The target was the preprotein translocase subunit SecB from a Synergistaceae bacterium.

Target sequence: MTKRIVAGNLPLKICSRFFEKTCVSIIPPAGDIGEENGVFLPESFNVAFHIGKVKDMPKCWDCSVSIQSLPRGDNKPLTLEYEVVAGGRFMNEDPAEETDDIILRIQVTASSVLIGMIREHIAAVTSGSPIGTHYIPPIQIAIKDEPKSKEKNAKDSKPKSIRKSTVKNTK

Starting nanobody, numbered sequentially along its chain: QVQLVESGGGLVQPGRSLRLSCAASGYDYDSYNAAWYRQAPGKQRELVASIYVGNTTDYADSVKGRFTISRDNGKNTVYLQMNSLKPEDTAVYYCNVPFRNYWGQGTQVTVSS

Here is the predicted structure of the unmutated complex.
Amino acid sequence: MTKRIVAGNLPLKICSRFFEKTCVSIIPPAGDIGEENGVFLPESFNVAFHIGKVKDMPKCWDCSVSIQSLPRGDNKPLTLEYEVVAGGRFMNEDPAEETDDIILRIQVTASSVLIGMIREHIAAVTSGSPIGTHYIPPIQIAIKDEPKSKEKNAKDSKPKSIRKSTVKNTK
Amino acid sequence: QVQLVESGGGLVQPGRSLRLSCAASGYDYDSYNAAWYRQAPGKQRELVASIYVGNTTDYADSVKGRFTISRDNGKNTVYLQMNSLKPEDTAVYYCNVPFRNYWGQGTQVTVSS
């Protein structure tokens, strides 16, 4: 049998999309104003996801994605810094009950839309800058296994305010 | 107008338990991601526990196995069950909804002999 990709059958309506926060800063490194080789781009960024079921509206979900540049490992001051948050309202038009698996698929699909919005937004904002147009790399959304009732396991994990994934930029 | 109200704090002896509640009003979601933070005097606010839609949870290492975050689907309320309390758990505990960065006013937990 040959595997192939197809368009899925999740009938998710986009009711709204918007940016909640746009912070993009382009500054020359300290002491390097006017120097051509003083460009220091982010090497990584955090991605955080949110989902909420809208009160008293069946099958209606609000989703958001936050993407934030991180300091460089070499401690050079960033030429480009960003924090962008996009949100949207999505309605599932499938009459079937929403299982946990379906809710995850809704979040992945909605988050993919929002990530694309953020990528193009950063590109648009940076396109007129001295560093030129910047695109964040593709982001694969992975599903992490749910913890069982055993809560005492991970040693080095530290909860964050929201699920965050560090993505490395490659140039 | 969104309000998060924490309750259930108090003064307890080491080894005892408390259950904190966070009630949300004016927040138009039946299910959402939520978290508990704490801040001891003179220290930075730290994340204690998170709960996500679908009821996946995460905990700080210092409370893992002793604290449990949970939610009541019908009451728009998030809970923190704190067992085996230690003096180092003494702090103001805050409820947080990361979407739109809402915070409650906090509830004091004091664990003292």

The structures and binding changes we will discuss came from a computational model judging predicted interfaces, not from measurements.

## Mutant 1

We began with A35→P in the binder's CDR1, plus Y52→F and Y59→F in CDR2. Only Y52 had steady contacts, resting against target I162 and R163. The mutant was predicted to bind worse, so the starting design remained the current lead.

No reliable binding pose emerged. Proline may have disturbed the backbone, or a lost tyrosine hydroxyl may have mattered.

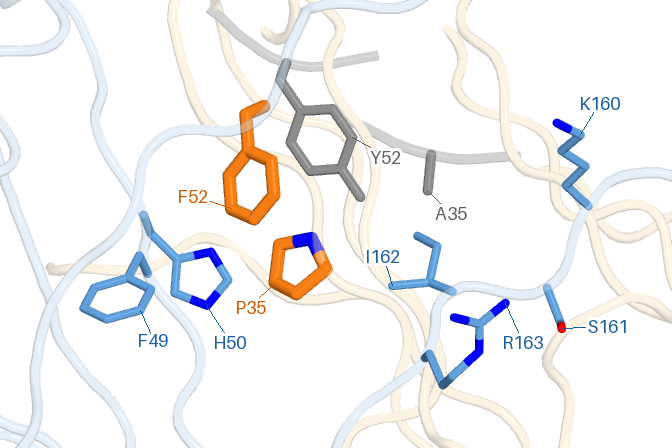
Y52→F and A35→P near target H50, I162 and R163, with old side chains gray, new ones orange and target residues blue. In every panel, a dashed line is a polar contact in that particular model; the discussion ignores those that don't recur across predictions.

## Mutant 2

Next came S31→A and I51→F. Binder S31 had shared a backbone hydrogen bond with target K53, while binder I51 had no lasting contact. Predicted affinity increased, and this became the current lead.

A31 kept the bond, which needed no serine hydroxyl, and F51 found no steady partner. The pose shifted, but the contacts did not explain the gain.

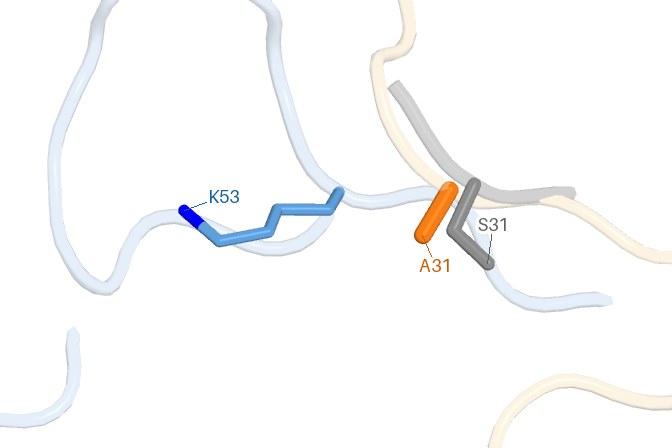
S31→A beside target K53.

## Mutant 3

Here the edits were Y29→K, G54→A, T56→R and F99→W. Binder Y29 had lain against target G52, K53, V54 and D62, hydrogen-bonding to the last. G54 had grazed target D100, T56 had met target E146, and F99 had leaned on target H50 and S64. This was a far poorer predicted binder, and the current lead stood.

The model could not place it with confidence. Losing Y29's ring and hydrogen bond was one plausible cause among several.

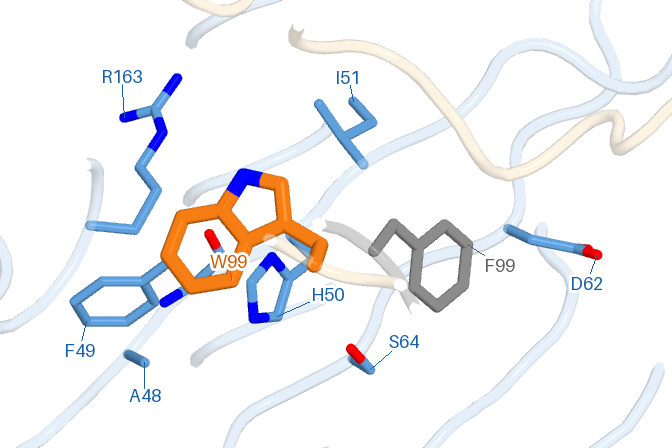
F99→W, overlaid on the current lead's pose, near target H50, D62 and S64.

## Mutant 4

Now consider T56→W with F99→L, which enlarged the side chain against target E146 and shrank the one against target H50 and S64. The pair was computed to be strongly unfavorable and was dropped.

With no dependable pose, there were no contacts to explain why. The result spoke only to these two edits together, on this particular sequence.

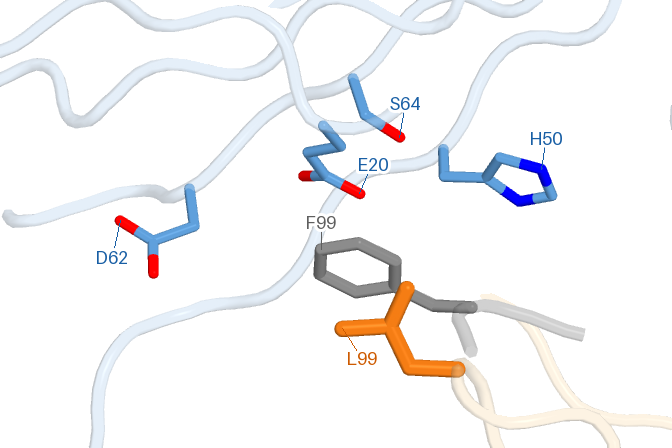
F99→L, superimposed on the current lead's pose, with target H50, D62 and S64.

## Mutant 5

This mutant combined Y29→P, V53→F, N55→W and T57→S. Binder Y29 had covered target G52 through V54 and D62, and binder V53 had nestled against target I51 and W61. N55 had hydrogen-bonded to target D100, while T57 had brushed target E146. Predicted affinity decreased sharply, leaving the current lead in place.

The pose was uncertain. Proline may have distorted CDR1, or the larger aromatic side chains may have crowded CDR2.

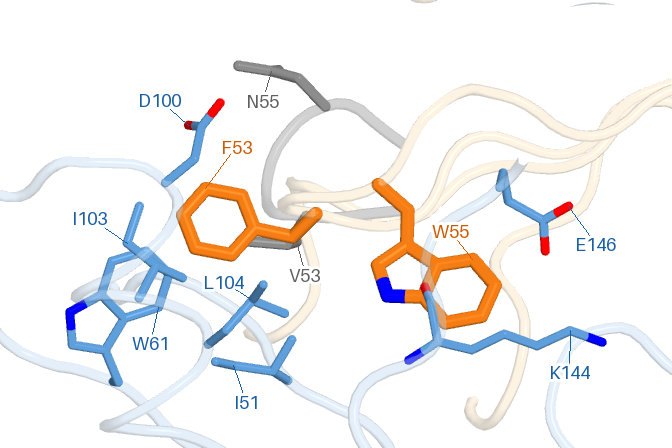
N55→W and V53→F, placed on the current lead's pose, near target I51, W61 and D100.

## Mutant 6

Then we had Y27→T, S50→D and F99→L. Binder Y27 had just reached target K55, S50 had no regular partner, and F99 had sat against target H50 and S64. The mutant was predicted to bind much worse and was set aside.

No convincing complex formed in the model. Aspartate could have been costly if shielded from water, though no contact demonstrated that.

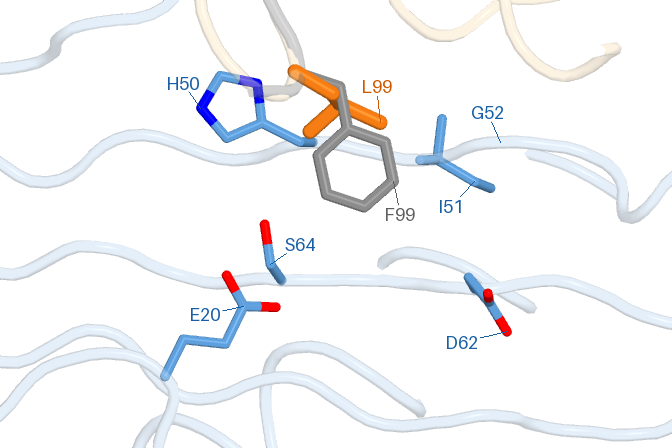
F99→L, overlaid on the current lead's pose, among target H50, I51 and S64.

## Mutant 7

Take Y29→W, Y52→R, D58→N and F99→L together. Binder Y29 had supplied packing and a hydrogen bond to target D62, and Y52 had skimmed target I162. D58 had sat near the similarly charged target E146, and F99 against target H50 and S64. The combination was computed to be highly unfavorable, so the current lead held.

Its placement was unresolved. Any relief of charge repulsion may have been outweighed by losing the Y29 hydroxyl or by the other edits.

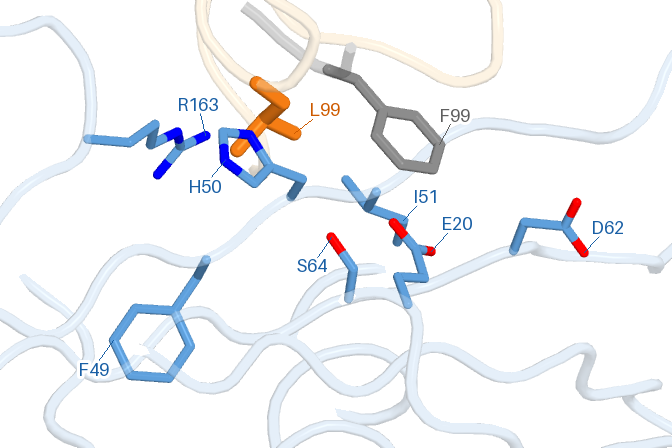
F99→L, mapped onto the current lead's pose, near target F49, H50 and S64.

## Mutant 8

The next edits were G54→D, Y59→S, P98→W and R100→Y. Binder G54 and P98 had lightly touched target D100 and H50, respectively, and Y59 had no stable contact. Binder R100 had formed a salt bridge with target E20. Predicted affinity decreased steeply, and none of the edits was kept.

There was no trustworthy pose. Putting an aspartate beside target D100 could have caused repulsion, and replacing the rigid proline could have reshaped CDR3.

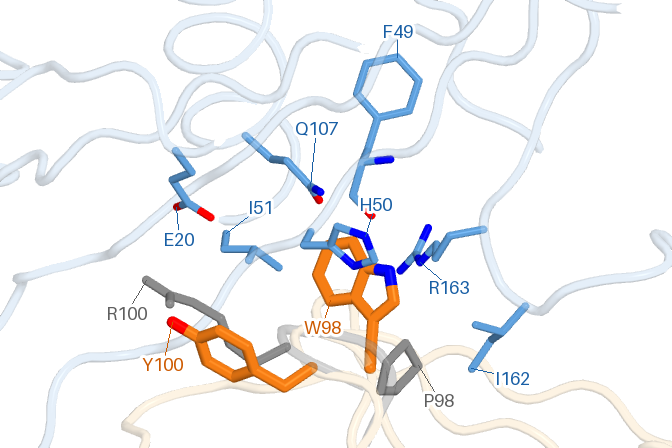
R100→Y and P98→W, superimposed on the current lead's pose, near target E20, H50 and I162.

## Mutant 9

What about N33→T, G54→K and F99→Y? Binder N33 had made glancing contact with target F49, I51 and R163, as had G54 with target D100. F99 had pressed on target H50 and S64. The result was a much poorer predicted binder, and the current lead stayed.

The model settled on no clear arrangement. Lysine might have complemented target D100 in charge, but perhaps it, or tyrosine's added hydroxyl, lacked room.

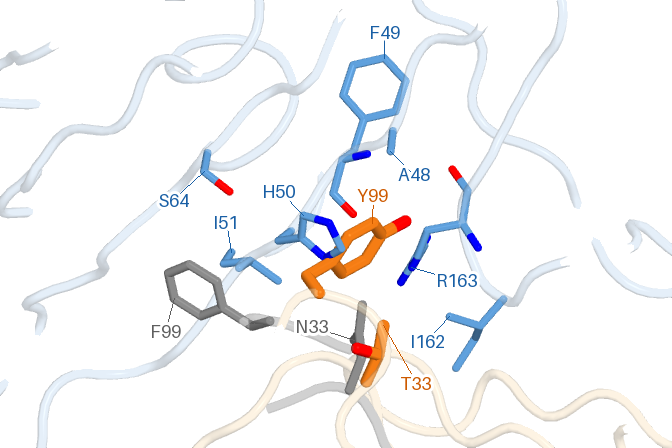
F99→Y and N33→T, placed on the current lead's pose, near target F49, H50 and I51.

## Mutant 10

This one carried A31→Y, G54→A, T56→W and F99→L. Binder A31 had bonded through its backbone to target K53, and G54 had grazed target D100. T56 had rested on target E146, and F99 on target H50 and S64. The mutant was predicted to bind far better and became the current lead.

Y31 kept the backbone bond and added packing against target W61. A54 settled against target D100 and L104, W56 lay on target E146, and L99 met target H50, I51 and D62. In the shifted pose, binder Y52 hydrogen-bonded to the backbone of target R163, and P98 moved onto target H50. Binder D30 and D58 also no longer sat close to the negative charges of target D56 and E146.

Recall that T56→W and F99→L were computed to be strongly unfavorable in mutant 4. Adding A31→Y and G54→A reversed that, perhaps because their nonpolar packing supported a pose that suited the other two. We could not tell which addition mattered more.

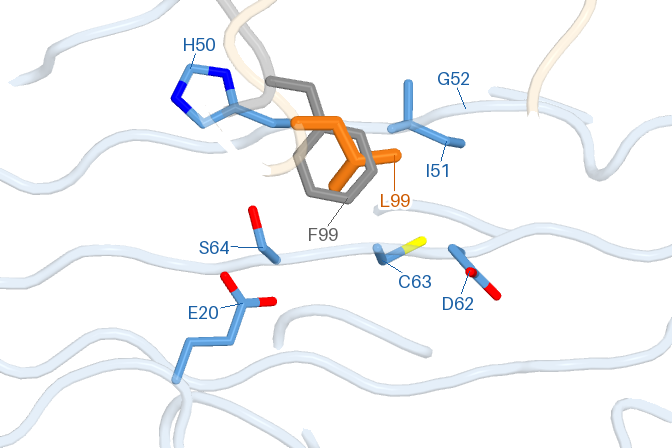
F99→L among target H50, I51, D62 and S64.

## Mutant 11

From there came A54→L, D58→N, Y59→F and P98→L. Binder A54 had fitted against target D100 and L104, and P98 against target H50 and I162. D58 had brushed target P159, and Y59 had no consistent partner. Predicted affinity decreased greatly, so the edits were discarded.

The pose was unreliable. Leucine may have been too large against the target helix at D100 and L104, or CDR3 may have needed proline's stiffness.

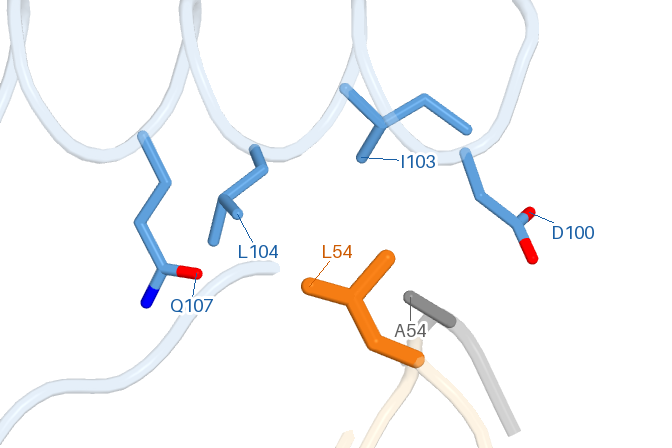
A54→L facing target D100, I103, L104 and Q107.

## Mutant 12

Here we saw D28→V, D30→Y, A34→I and D58→E. Binder D28 and D30 had made backbone hydrogen bonds to target K55 and K53, respectively, with D30 also resting on K55. A34 and D58 had only skimmed target I162 and P159. This set was computed to be very unfavorable, and the current lead was unchanged.

No firm pose was found. Backbone bonds can survive substitution, but removing two acids beside target lysines may have cost electrostatic attraction.

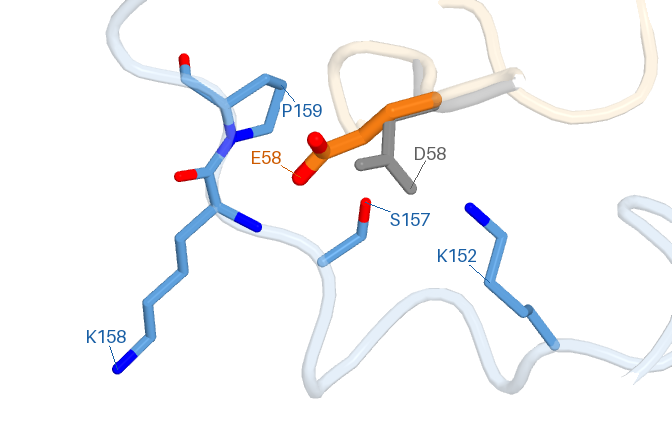
D58→E, overlaid on the current lead's pose, near target K152, K158 and P159.

## Mutant 13

Now take Y31→F, W56→R, R100→D and N101→F. Binder Y31 had engaged target K53 and W61, and W56 had covered target E146. R100 had touched target F18 and formed salt bridges with target E20 and D62, while N101 had no steady contact. A far poorer predicted binder resulted, and it was not carried forward.

Its binding mode was uncertain. Charge reversal at binder position 100 was a likely contributor, since aspartate would have faced two acidic residues.

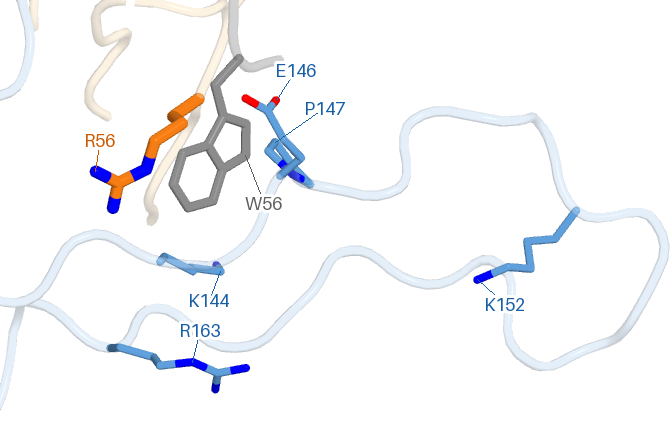
W56→R near target K144, E146 and P147.

## Mutant 14

This mutant brought Y31→Q, A34→G, Y52→L and R100→I. Binder Y31 had contacted target K53 and W61, and A34 had grazed target I162. Y52 had lain along target I162 and R163, bonding to the latter's backbone, and R100 had paired with target E20 and D62. It was predicted to bind much worse, so the current lead remained.

The model offered no secure pose. Removing two aromatic rings and a polar partner for target E20 may have stripped away too much at once.

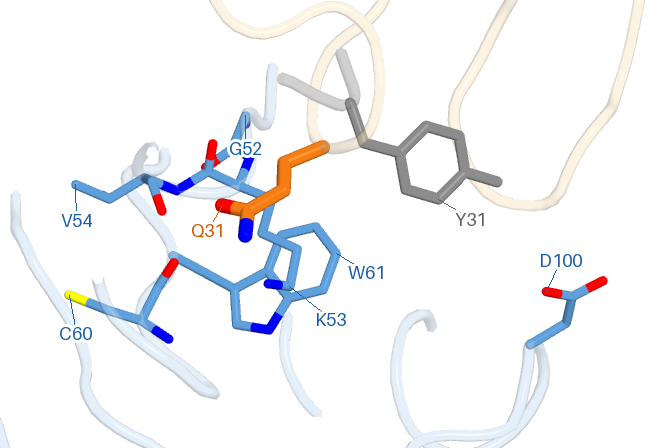
Y31→Q, mapped onto the current lead's pose, beside target K53 and W61.

## Mutant 15

Next were N55→S, Y59→E and R100→H. Binder N55 had hydrogen-bonded to target D100, and Y59 had no lasting contact. Binder R100 had leaned on target F18 while forming salt bridges with target E20 and D62. The combination was computed to be favorable and became the current lead.

H100 rested against target E20 and hydrogen-bonded to it, S55 just reached target R163, and E59 had no steady partner. Elsewhere, A54 gained contact with target I103, and W56 spread onto target D145 and P147. This broader CDR2 packing may have outweighed the lost salt bridges, although no single edit could be credited.

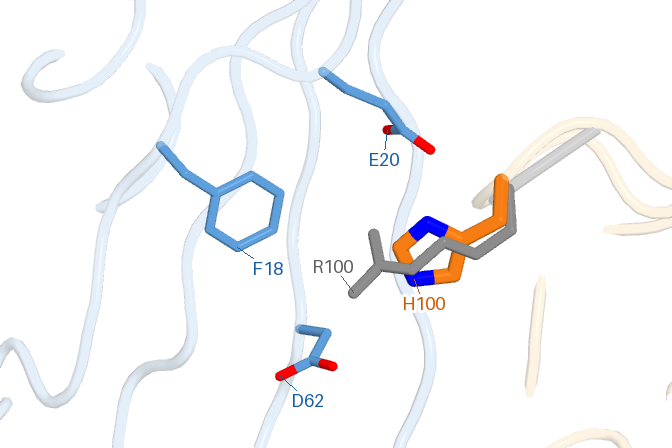
R100→H with target F18, E20 and D62.

## Mutant 16

Then came Y31→F, F51→I and H100→D. Binder Y31 had met target K53 and W61, F51 had lightly touched target I162, and H100 had bonded to target E20. Predicted affinity decreased markedly, and the current lead was retained.

No dependable complex emerged. As in mutant 13, repulsion from target E20 was plausible, but both mutants also lost the Y31 hydroxyl, so those effects were never separated.

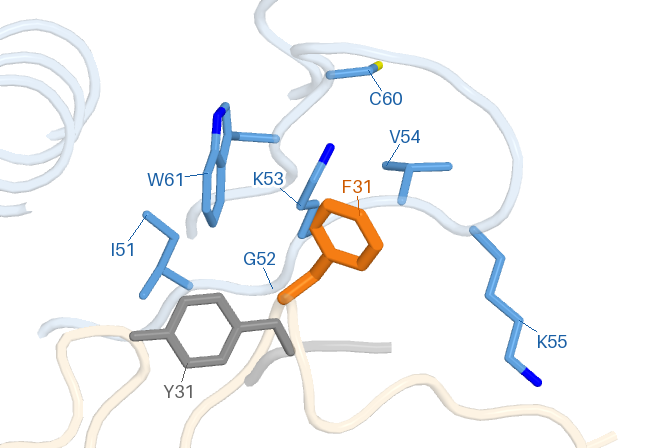
Y31→F, superimposed on the current lead's pose, near target K53 and W61.

## Mutant 17

Consider Y27→F with D30→M. Binder Y27 had made a backbone-mediated hydrogen bond with target K55, and D30 had rested on that lysine while pairing backbones with target K53. This was a much poorer predicted binder, and it was dropped.

Without a reliable pose, the cause stayed open. As in mutant 12, losing a negative charge beside the lysines may have contributed.

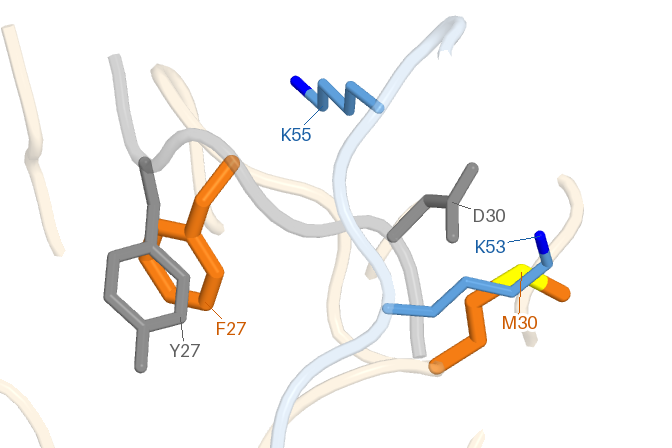
D30→M and Y27→F, placed on the current lead's pose, beside target K53 and K55.

## What the predictions favored

The best design overall was mutant 15, predicted to bind far better than the start, with a confidently modelled interface. It carried S31→Y, I51→F, G54→A, N55→S, T56→W, Y59→E, F99→L and R100→H.

Final sequence: QVQLVESGGGLVQPGRSLRLSCAASGYDYDYYNAAWYRQAPGKQRELVASFYVASWTDEADSVKGRFTISRDNGKNTVYLQMNSLKPEDTAVYYCNVPLHNYWGQGTQVTVSS

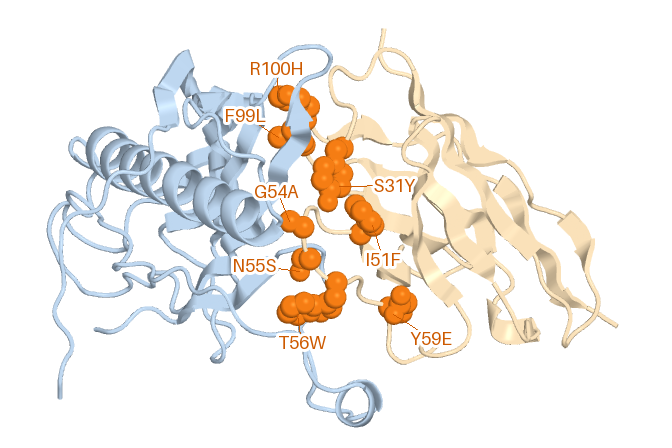
The whole final complex, with the target pale blue, the binder pale orange and side chains that differ from the start as orange spheres.

So what did SecB want? In CDR1, the predictions favored a backbone able to hydrogen-bond along target I51, K53 and K55. They favored tyrosines at binder positions 29 and 31, against target D62 and W61 respectively, and keeping binder D28 and D30 near the lysines.

In CDR2, the favored arrangement had binder Y52 on target I162 and R163, and V53 on target I51 and W61. A small alanine at binder position 54 fitted the target helix, while tryptophan at 56 covered target K144 through P147. In CDR3, binder P98 and L99 sat against target H50, with a hydrogen-bond donor, histidine or arginine, at position 100 facing target E20. Remember that W56 and L99 were favored only alongside Y31 and A54.

The predictions argued against replacing binder Y29, D30 or P98, against bulky or charged residues at 54, and against aspartate at 100. Since every mutant carried several edits, each of these preferences remained an inference from combinations.